The target is small ribosomal subunit protein uS8 from the Parcubacteria group.

Target sequence: MYGDMLARIRNGLMRKLTRVKVPYSAADLAILEALVKYGYITQVVRKGRGVKRIIDIELKYGEDGAPAVTMIKLISKPSRRVYAGYRDIKRSRQGYGRYILSTPQGIKSDSEVRREKIGGEMLFEIW

Starting antibody Fv, numbered sequentially along each chain: VH: QITLKESGPTLVKPTQTLTLTCTFSGFSLSTAIVKVSWIRQPPGKALEWLASIYSKDEKSYNPSLKSRLTVTKDTSKNQVVLTMTNMDPVDTATYYCARNLSRFFAYWGQGTLVTVSS VL: DIQMTQSPSSLSTSVGDRVTITCRASQDIHINLAWYQQKPGKAPKLLIYDASLLRSGVASRFSGSGSGTDFTFTISSLQPEDVATYFCQQGLSRPSTFGQGTKLEIK

This is the structural model for those sequences.
């Protein structure tokens, strides 16, 4: 589900697109809003109505044109969910990346779950 | 070197429509799709974002001013145009165009002071 | 709208001193904050974006920190050419909003 959305982001960045579109999903929107807050994408806008709703994603590049996202690595898969307690989560890329988790309190980063002392499902790593 | 320059009238009477043009040098709007914004600064006051444009179908406006603002992009002339209707003396300000870096404003024009007075 | 409140409104200090300016957002904006320098009669200049990232070509004496609602801008050693007004801007929520500015002067 969110794997397709993340792949569209990666492919858009590789093609140096400014925007990509994905079908609307409340779960995907929650992840995308977290990525906006963490500075990996610029903006998301919901468009359309009903079953034709989409999320329009503005991709983010630095001043030199380098993408804000270098890589996305999926952790949980539909066939194998990966869970972690807040004490078990290691630093992503020696602090340069983030793990994104689904928690009972919403989508959180590794630093947020450690600070809030909550665990969750590890969705992906982003750097 | 990327530069932006605002042009238009410096004196406008109340109720008139203001039209400002931002002209780009050092890159082409036709070969690069970039977000451009208009921001104003009343004398001695904070900056206020007015509008942003990415493409014909991707524009945004400050909600408090939306009914008065129109922004357009003319890639053939390398220009972005702001139109603001029903000007009032409180709209007296320096008007800037800027090229965005994500949600921030990295390249600014020099600004043009627009005075609204009888 | 997200209000951005700066402190202090003005500051007078000596060359070589450390300068600290703060900015508070009325809502959580995470790292979506920029710092600008504006000299009289000139356009703003973007110094710092995403709260802490120094723009290319900006002197290393400038820095930013913070996340959430509380942000700090620092000049490690004030230089004469740093006399200007400094202000923050949030980029998370529309309309994008700016602080009222901090006027920095040399004694």
């Amino acid at each position: 589900m969110y794997g397709d959305m993340l792949a569209r982001i990666r492919n858009g960045l590789m093609r140096k697109l400014t925007r990509v579109k994905v079908p609307y999903s409340a779960a995907d929107l929650a992840i995308l809003e977290a990525l906006v807050k963490y500075g990996y994408i610029t903006q998301v806008v919901r468009k359309g109505r009903g079953v034709k709703r989409i999320i329009d994603i503005e991709l983010k590049y630095g001043e030199d044109g380098a993408p804000a996202v270098t890589m996305i690595k999926l952790i949980s898969k539909p066939s194998r969910r990966v869970y972690a307690g807040y004490r078990d989560i290691k630093r992503s890329r020696q602090g340069y990346g983030r793990y994104i988790l689904s928690t009972p309190q919403g989508i959180k980063s590794d630093s947020e779950v450690r600070r809030e002392k909550i665990g969750g499902e590890m969705l992906f790593e982003i750097w | 070197q990327i530069t932006l320059k605002e042009s238009g009238p410096t004196l406008v009477k109340p109720t008139q429509t203001l039209t400002l043009t931002c002209t780009f040098s050092g890159f082409s709007l036709s070969t690069a799709i970039v977000k451009v914004s208009w921001i104003r600064q009343p004398p001695g006051k904070a900056l206020e974002w007015l509008a942003s444009i990415y493409s014909k179908d991707e524009k945004s406006y400050n909600p408090s001013l939306k009914s008065r603002l129109t922004v357009t992009k003319d890639t053939s002339k390398n220009q972005v145009v702001l139109t603001m209707t029903n000007m009032d003396p409180v709209d007296t300000a320096t008007y800037y165009c800027a090229r965005n870096l994500s949600r921030f404003f990295a390249y600014w024009g020099q600004g043009t002071l627009v005075t609204v007075s009888s | 709208d997200i209000q951005m409140t700066q402190s202090p409104s003005s500051l007078s200090t000596s060359v070589g001193d450390r300068v600290t300016i703060t900015c508070r957002a009325s809502q959580d904006i995470h790292i979506n904050l920029a710092w600008y320098q504006q000299k009289p009669g000139k356009a703003p200049k973007l110094l710092i974006y995403d709260a802490s990232l120094l723009r290319s070509g900006v002197a290393s004496r400038f820095s930013g920190s913070g996340s959430g609602t509380d942000f700090t801008f620092t000049i490690s050693s004030l230089q004469p050419e740093d006399v200007a007004t400094y202000f923050c801007q949030q980029g998370l929520s529309r309309p994008s909003t700016f602080g009222q500015g901090t006027k920095l002067e040399i004694k």

All structures here, and all gains or losses in binding, are computed rather than measured.

The first variant is heavy-chain Ile33Tyr/Glu58Ile. In the starting design, which serves as the parent, Ile33 grazes target Thr18, while Glu58 forms salt bridges with target Arg19 and Lys47 near the like-charged Asp56. The pair is expected to reduce affinity. Tyr33 rests against Thr18, but Ile58 makes only faint contacts and the antibody shifts. Losing the salt bridges probably costs more than the added packing returns.

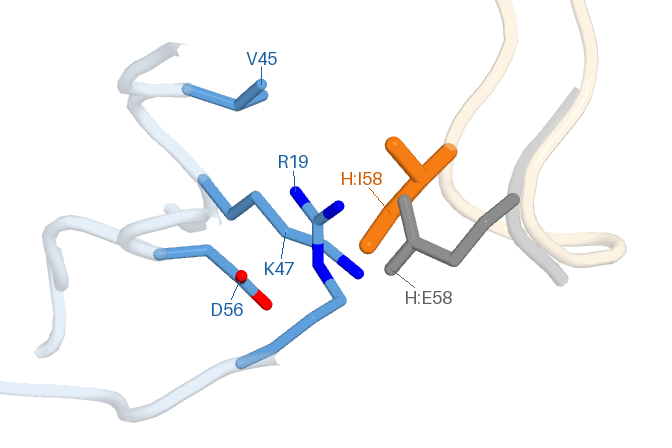
Heavy-chain Glu58Ile, with the old side chain gray, the new one orange and target Arg19, Val45, Lys47 and Asp56 blue. These views use one predicted model apiece and draw its polar contacts as dashes; some don't hold up in repeat predictions, and the text doesn't count them.

Heavy-chain Tyr54Phe/Ser102Asn replaces two hydroxyl-bearing residues. Tyr54 hydrogen-bonds to target Thr18 and lies against it and Arg19; Ser102, in CDR-H3, bonds to target Thr42 and touches Lys60. This variant comes out ahead in the prediction and becomes the parent. Phe54 still meets Thr18, while Asn102 keeps the Lys60 contact and hydrogen-bonds to the backbone of target Tyr61. The pose shifts, giving up bonds to the target backbone at Thr42 and Lys37 but linking light-chain Tyr49 to target Glu63. The amide's longer reach may help, though neither swap is tested alone.

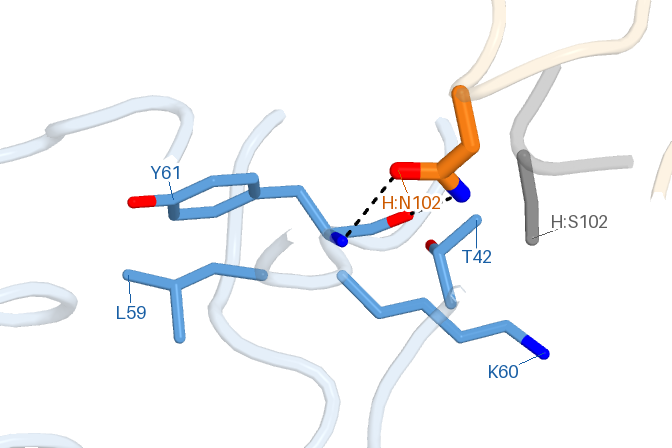
Heavy-chain Ser102Asn beside target Thr42, Leu59, Lys60 and Tyr61.

Light-chain His30Gln/Ile31Asp alters CDR-L1, where His30 leans on target Lys37 and Ile31 brushes target Tyr38, Gly39 and Lys60. Predicted affinity falls sharply. No reliable binding arrangement emerges, so the new contacts are unknown. One possibility is that aspartate is costly to strip of water beside the end of this target helix.

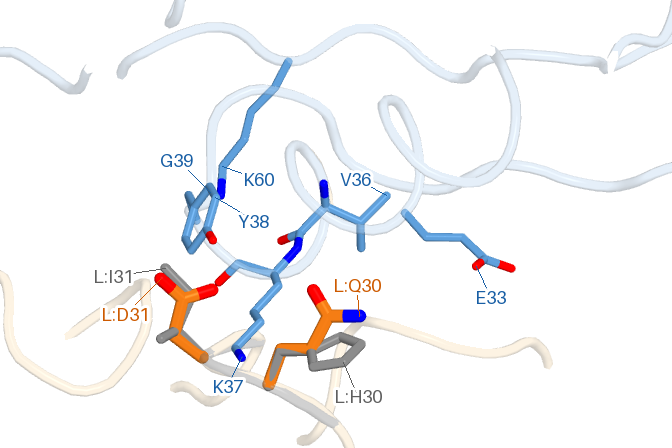
Light-chain His30Gln/Ile31Asp laid onto the parent's pose, near target Lys37, Tyr38, Gly39 and Lys60.

Light-chain Ile31Thr/Gly91Thr changes the same lightly engaged isoleucine and a CDR-L3 glycine with no lasting target contact. The variant lands far behind the parent in the prediction and cannot be placed on the target with confidence. A branched residue in place of glycine could distort the loop, although the loss of Ile31 may also matter.

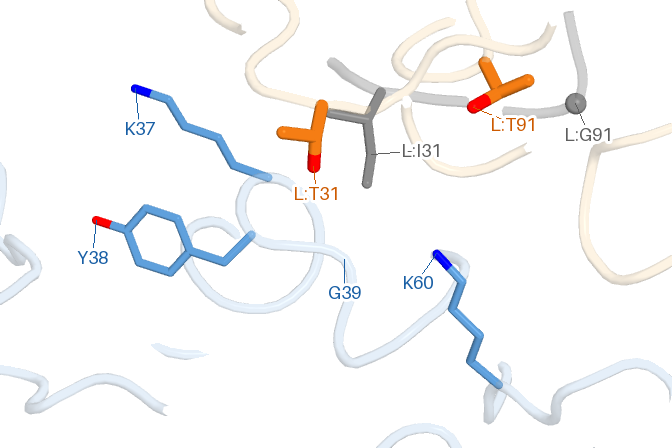
Light-chain Ile31Thr/Gly91Thr with target Lys37, Tyr38, Gly39 and Lys60.

Heavy-chain Asn102Trp/light-chain Asn32Trp exchanges two asparagines near target Lys60. Asn102 lies against it and bonds to the target Tyr61 backbone, while Asn32 only skims it. A large reduction in affinity is expected. The modelled complex is uncertain; two indole rings may be too bulky for this space.

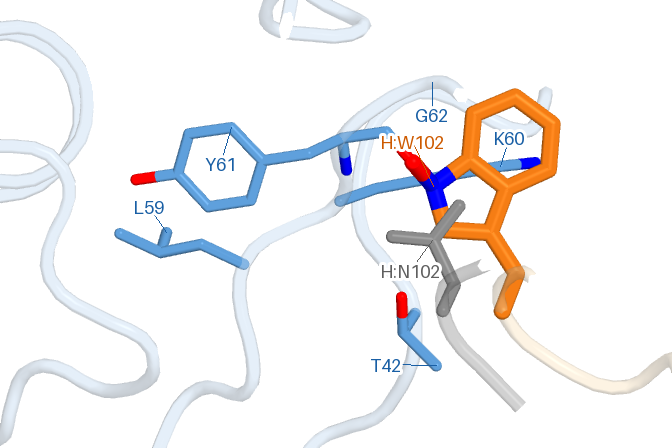
Heavy-chain Asn102Trp near target Thr42, Lys60 and Tyr61.

In heavy-chain Leu101Arg/Asn102Gly, the outgoing leucine sits against target Glu63, and the asparagine engages target Lys60 and Tyr61. The prediction puts this variant far behind, with no dependable pose. Arginine might seem a natural partner for Glu63, but the swaps remove a hydrophobic side chain and a hydrogen-bonding amide together, and glycine may loosen CDR-H3.

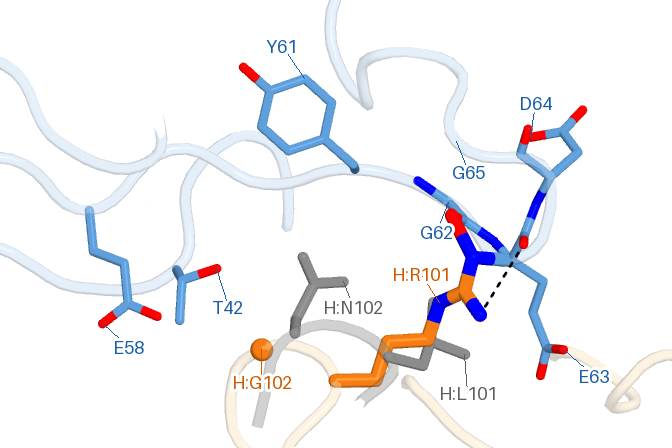
Heavy-chain Leu101Arg/Asn102Gly alongside target Tyr61, Gly62 and Glu63.

Heavy-chain Leu101Tyr/light-chain Arg94Leu replaces the leucine on target Glu63 and an arginine close to the like-charged target Arg19. Together they are expected to reduce affinity greatly. There are no trustworthy contacts to explain why. Any relief of charge repulsion seems outweighed, perhaps because tyrosine fits poorly in the leucine's place.

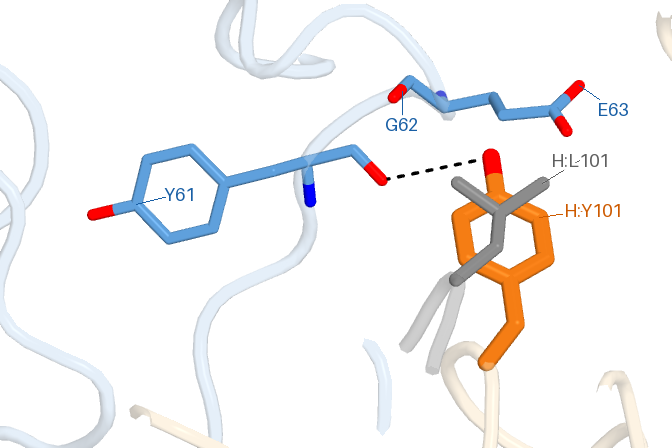
Heavy-chain Leu101Tyr beside target Tyr61, Gly62 and Glu63.

Heavy-chain Glu58Tyr/light-chain Leu92Ala involves CDR-H2 and CDR-L3. In the parent, Glu58 hydrogen-bonds to target Thr18 and pairs with target Arg19, and the Leu92 backbone bonds to target Gln43. The variant comes out far behind in the prediction. In a shifted pose, Tyr58 lies on Arg19 and bonds to target Lys21 and Asp56, while Ala92 has no stable contact. These bonds, and others gained elsewhere, apparently cannot replace the Arg19 salt bridge and the Gln43 bond.

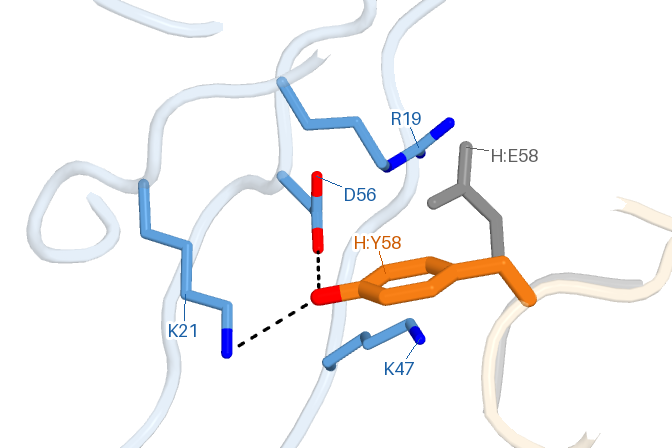
Heavy-chain Glu58Tyr, with the parent laid onto the new pose, near target Arg19, Lys21, Lys47 and Asp56.

Light-chain Leu53Lys/Leu92Arg introduces positive charges at a leucine with no regular target contact and at the one whose backbone bonds to target Gln43. The pair is expected to enhance affinity, and both swaps pass into the new parent. Arg92 hydrogen-bonds to Gln43, while Lys53 remains unengaged. A long polar side chain may suit the glutamine, but so small a change in contacts leaves the gain largely unexplained.

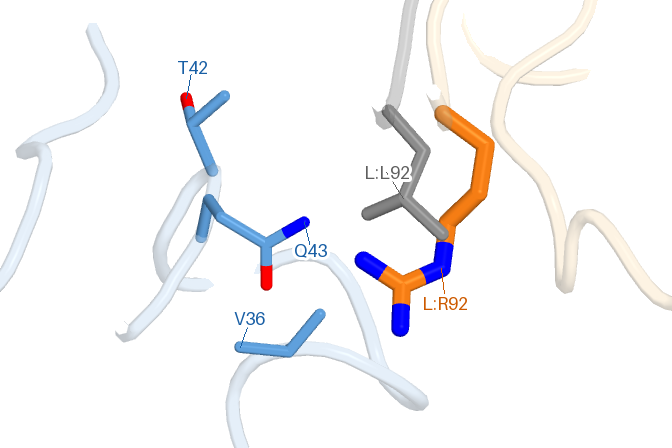
Light-chain Leu92Arg with target Val36, Thr42 and Gln43.

Heavy-chain Glu58Leu/Asn102Asp removes the acid that holds target Thr18 and Arg19, and puts an acid where the amide meets target Lys60 and Tyr61. Affinity is expected to drop steeply. Leu58 packs without polar bonds, and Asp102 gains a salt bridge to Lys60 and a bond to target Thr42 but lets go of Tyr61. The pose moves, and heavy-chain Arg103 loses its salt bridge to target Glu58. The new ion pair seems a poor trade for the existing network.

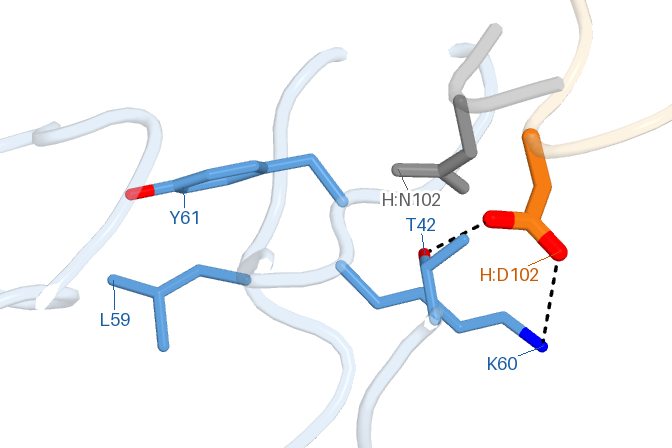
Heavy-chain Asn102Asp among target Thr42, Leu59, Lys60 and Tyr61.

Heavy-chain Ala32Pro/light-chain Arg92Tyr changes a CDR-H1 alanine lacking a consistent contact and the arginine bonded to target Gln43. In the prediction it comes out ahead, making it the parent. Pro32 now rests on target Lys16, and Tyr92 lies against target Val36 while bonding to Gln43 through its own backbone. Both rings add nonpolar contact, which plausibly outweighs light-chain Arg94 coming close to target Arg19.

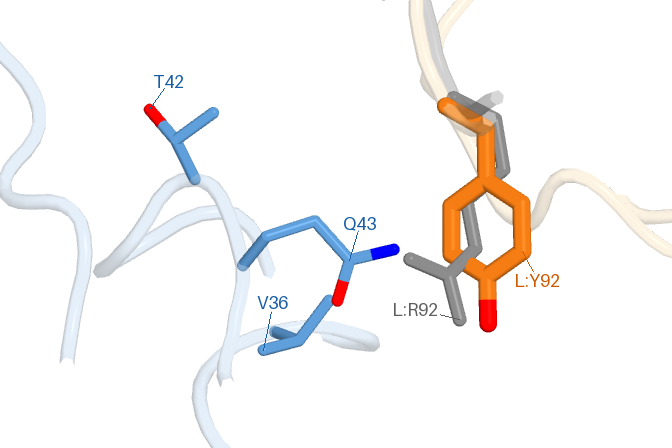
Light-chain Arg92Tyr beside target Val36, Thr42 and Gln43.

With heavy-chain Arg103Asn/light-chain His30Thr, the outgoing arginine lies across target Thr42 and Gln43 and pairs with target Glu58, and the histidine touches target Lys37. These swaps are expected to reduce affinity. Thr30 retains Lys37, but Asn103 reaches only Thr42. The likely cost is that a short, neutral side chain cannot supply the salt bridge or the Gln43 contact.

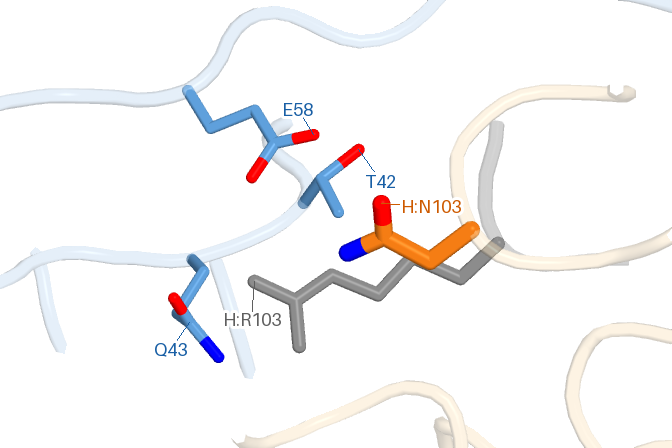
Heavy-chain Arg103Asn near target Thr42, Gln43 and Glu58.

Light-chain His30Tyr/Tyr92Arg replaces the histidine on target Lys37 and the tyrosine engaging target Val36 and Gln43. The prediction is about level, and the parent stays. Tyr30 covers both Val36 and Lys37, and Arg92 bonds to Gln43. Light-chain Tyr49 and Arg94 lose their respective bonds to target Glu63 and Glu58. Reaching Val36 from another loop may compensate for what is given up.

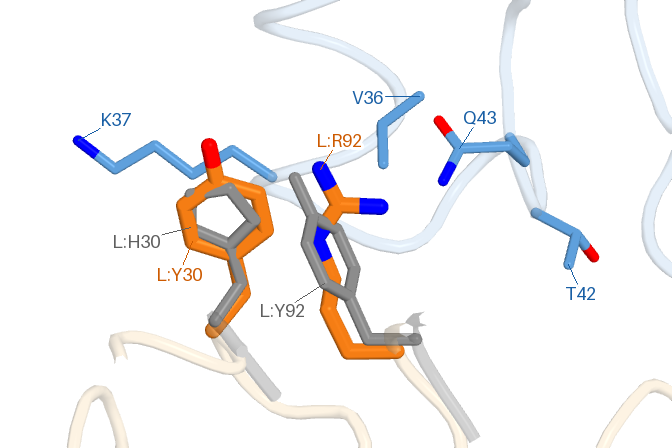
Light-chain His30Tyr/Tyr92Arg with target Val36, Lys37, Thr42 and Gln43.

Heavy-chain Leu101Gly/light-chain Tyr92Ile alters the leucine lying over target Gly62 and Glu63 and the tyrosine at target Val36 and Gln43. This variant trails the parent by a wide margin in the prediction, and its placement is unresolved. Stripping packing surface from both CDR3 loops at once is a plausible cause.

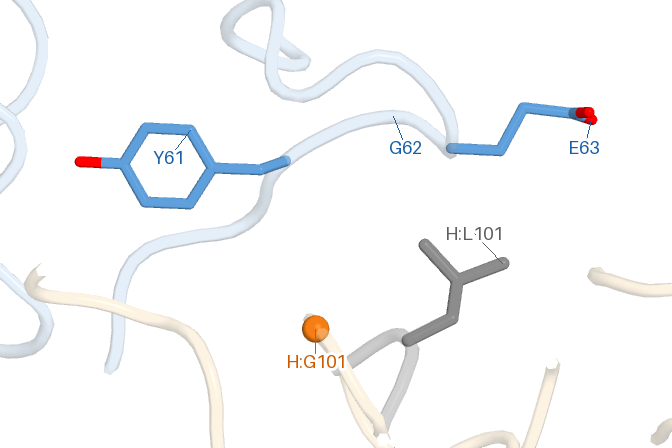
Heavy-chain Leu101Gly laid onto the parent's pose, by target Tyr61, Gly62 and Glu63.

Heavy-chain Arg103Tyr/light-chain Ile31Trp puts aromatics in place of the arginine spanning target Thr42, Gln43 and Glu58 and the isoleucine grazing target Lys37, Tyr38 and Gly39. Much lower affinity is expected. Trp31 bonds to the Lys37 backbone, but Tyr103 finds no lasting partner, and contacts with target Arg19, Gly62 and Glu63 are lost elsewhere. As with Asn103, the missing salt bridge is a likely contributor.

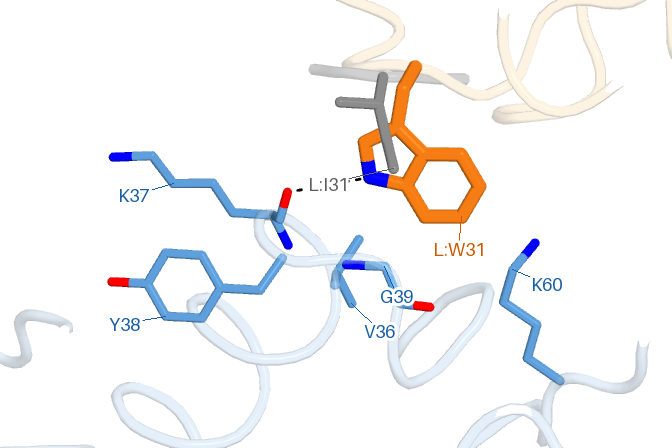
Light-chain Ile31Trp near target Lys37, Tyr38 and Gly39.

The best design overall carries heavy-chain Ala32Pro/Tyr54Phe/Ser102Asn and light-chain Leu53Lys/Leu92Tyr. It comes out far ahead of the start in the prediction, with a confidently modelled interface.

Final sequence: VH: QITLKESGPTLVKPTQTLTLTCTFSGFSLSTPIVKVSWIRQPPGKALEWLASIFSKDEKSYNPSLKSRLTVTKDTSKNQVVLTMTNMDPVDTATYYCARNLNRFFAYWGQGTLVTVSS VL: DIQMTQSPSSLSTSVGDRVTITCRASQDIHINLAWYQQKPGKAPKLLIYDASKLRSGVASRFSGSGSGTDFTFTISSLQPEDVATYFCQQGYSRPSTFGQGTKLEIK

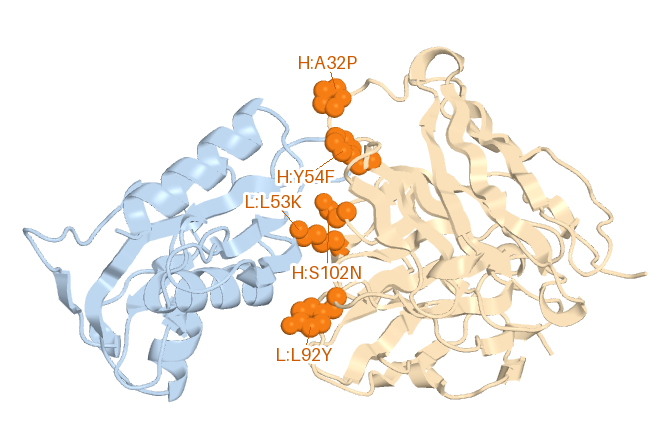
The final complex, with the target pale blue, the antibody pale orange and side chains that differ from the start as orange spheres.

The predictions favor a binder that matches this target's mixed charges. That means acids at heavy-chain 58 for target Arg19 and light-chain 50 for target Lys60, with the basic heavy-chain Lys35 and Arg103 and light-chain Arg94 around target Glu58. Along the target loop from Lys60 to Glu63, they favor leucine at heavy-chain 101, a compact amide at heavy-chain 102 and a hydrogen bond from light-chain Tyr49.

Rings suit the surrounding contacts: heavy-chain Pro32 on target Lys16, heavy-chain Phe54 on target Thr18, and a light-chain tyrosine at 92 or 30 on target Val36, with the bond from position 92 to target Gln43 preserved.

Because the swaps come in pairs, lessons about single positions remain inferences. Still, the predictions disfavor every variant that neutralizes heavy-chain Glu58 or Arg103, replaces heavy-chain Leu101 or light-chain Ile31, or puts tryptophan, glycine or aspartate at heavy-chain 102, even when new hydrogen bonds appear.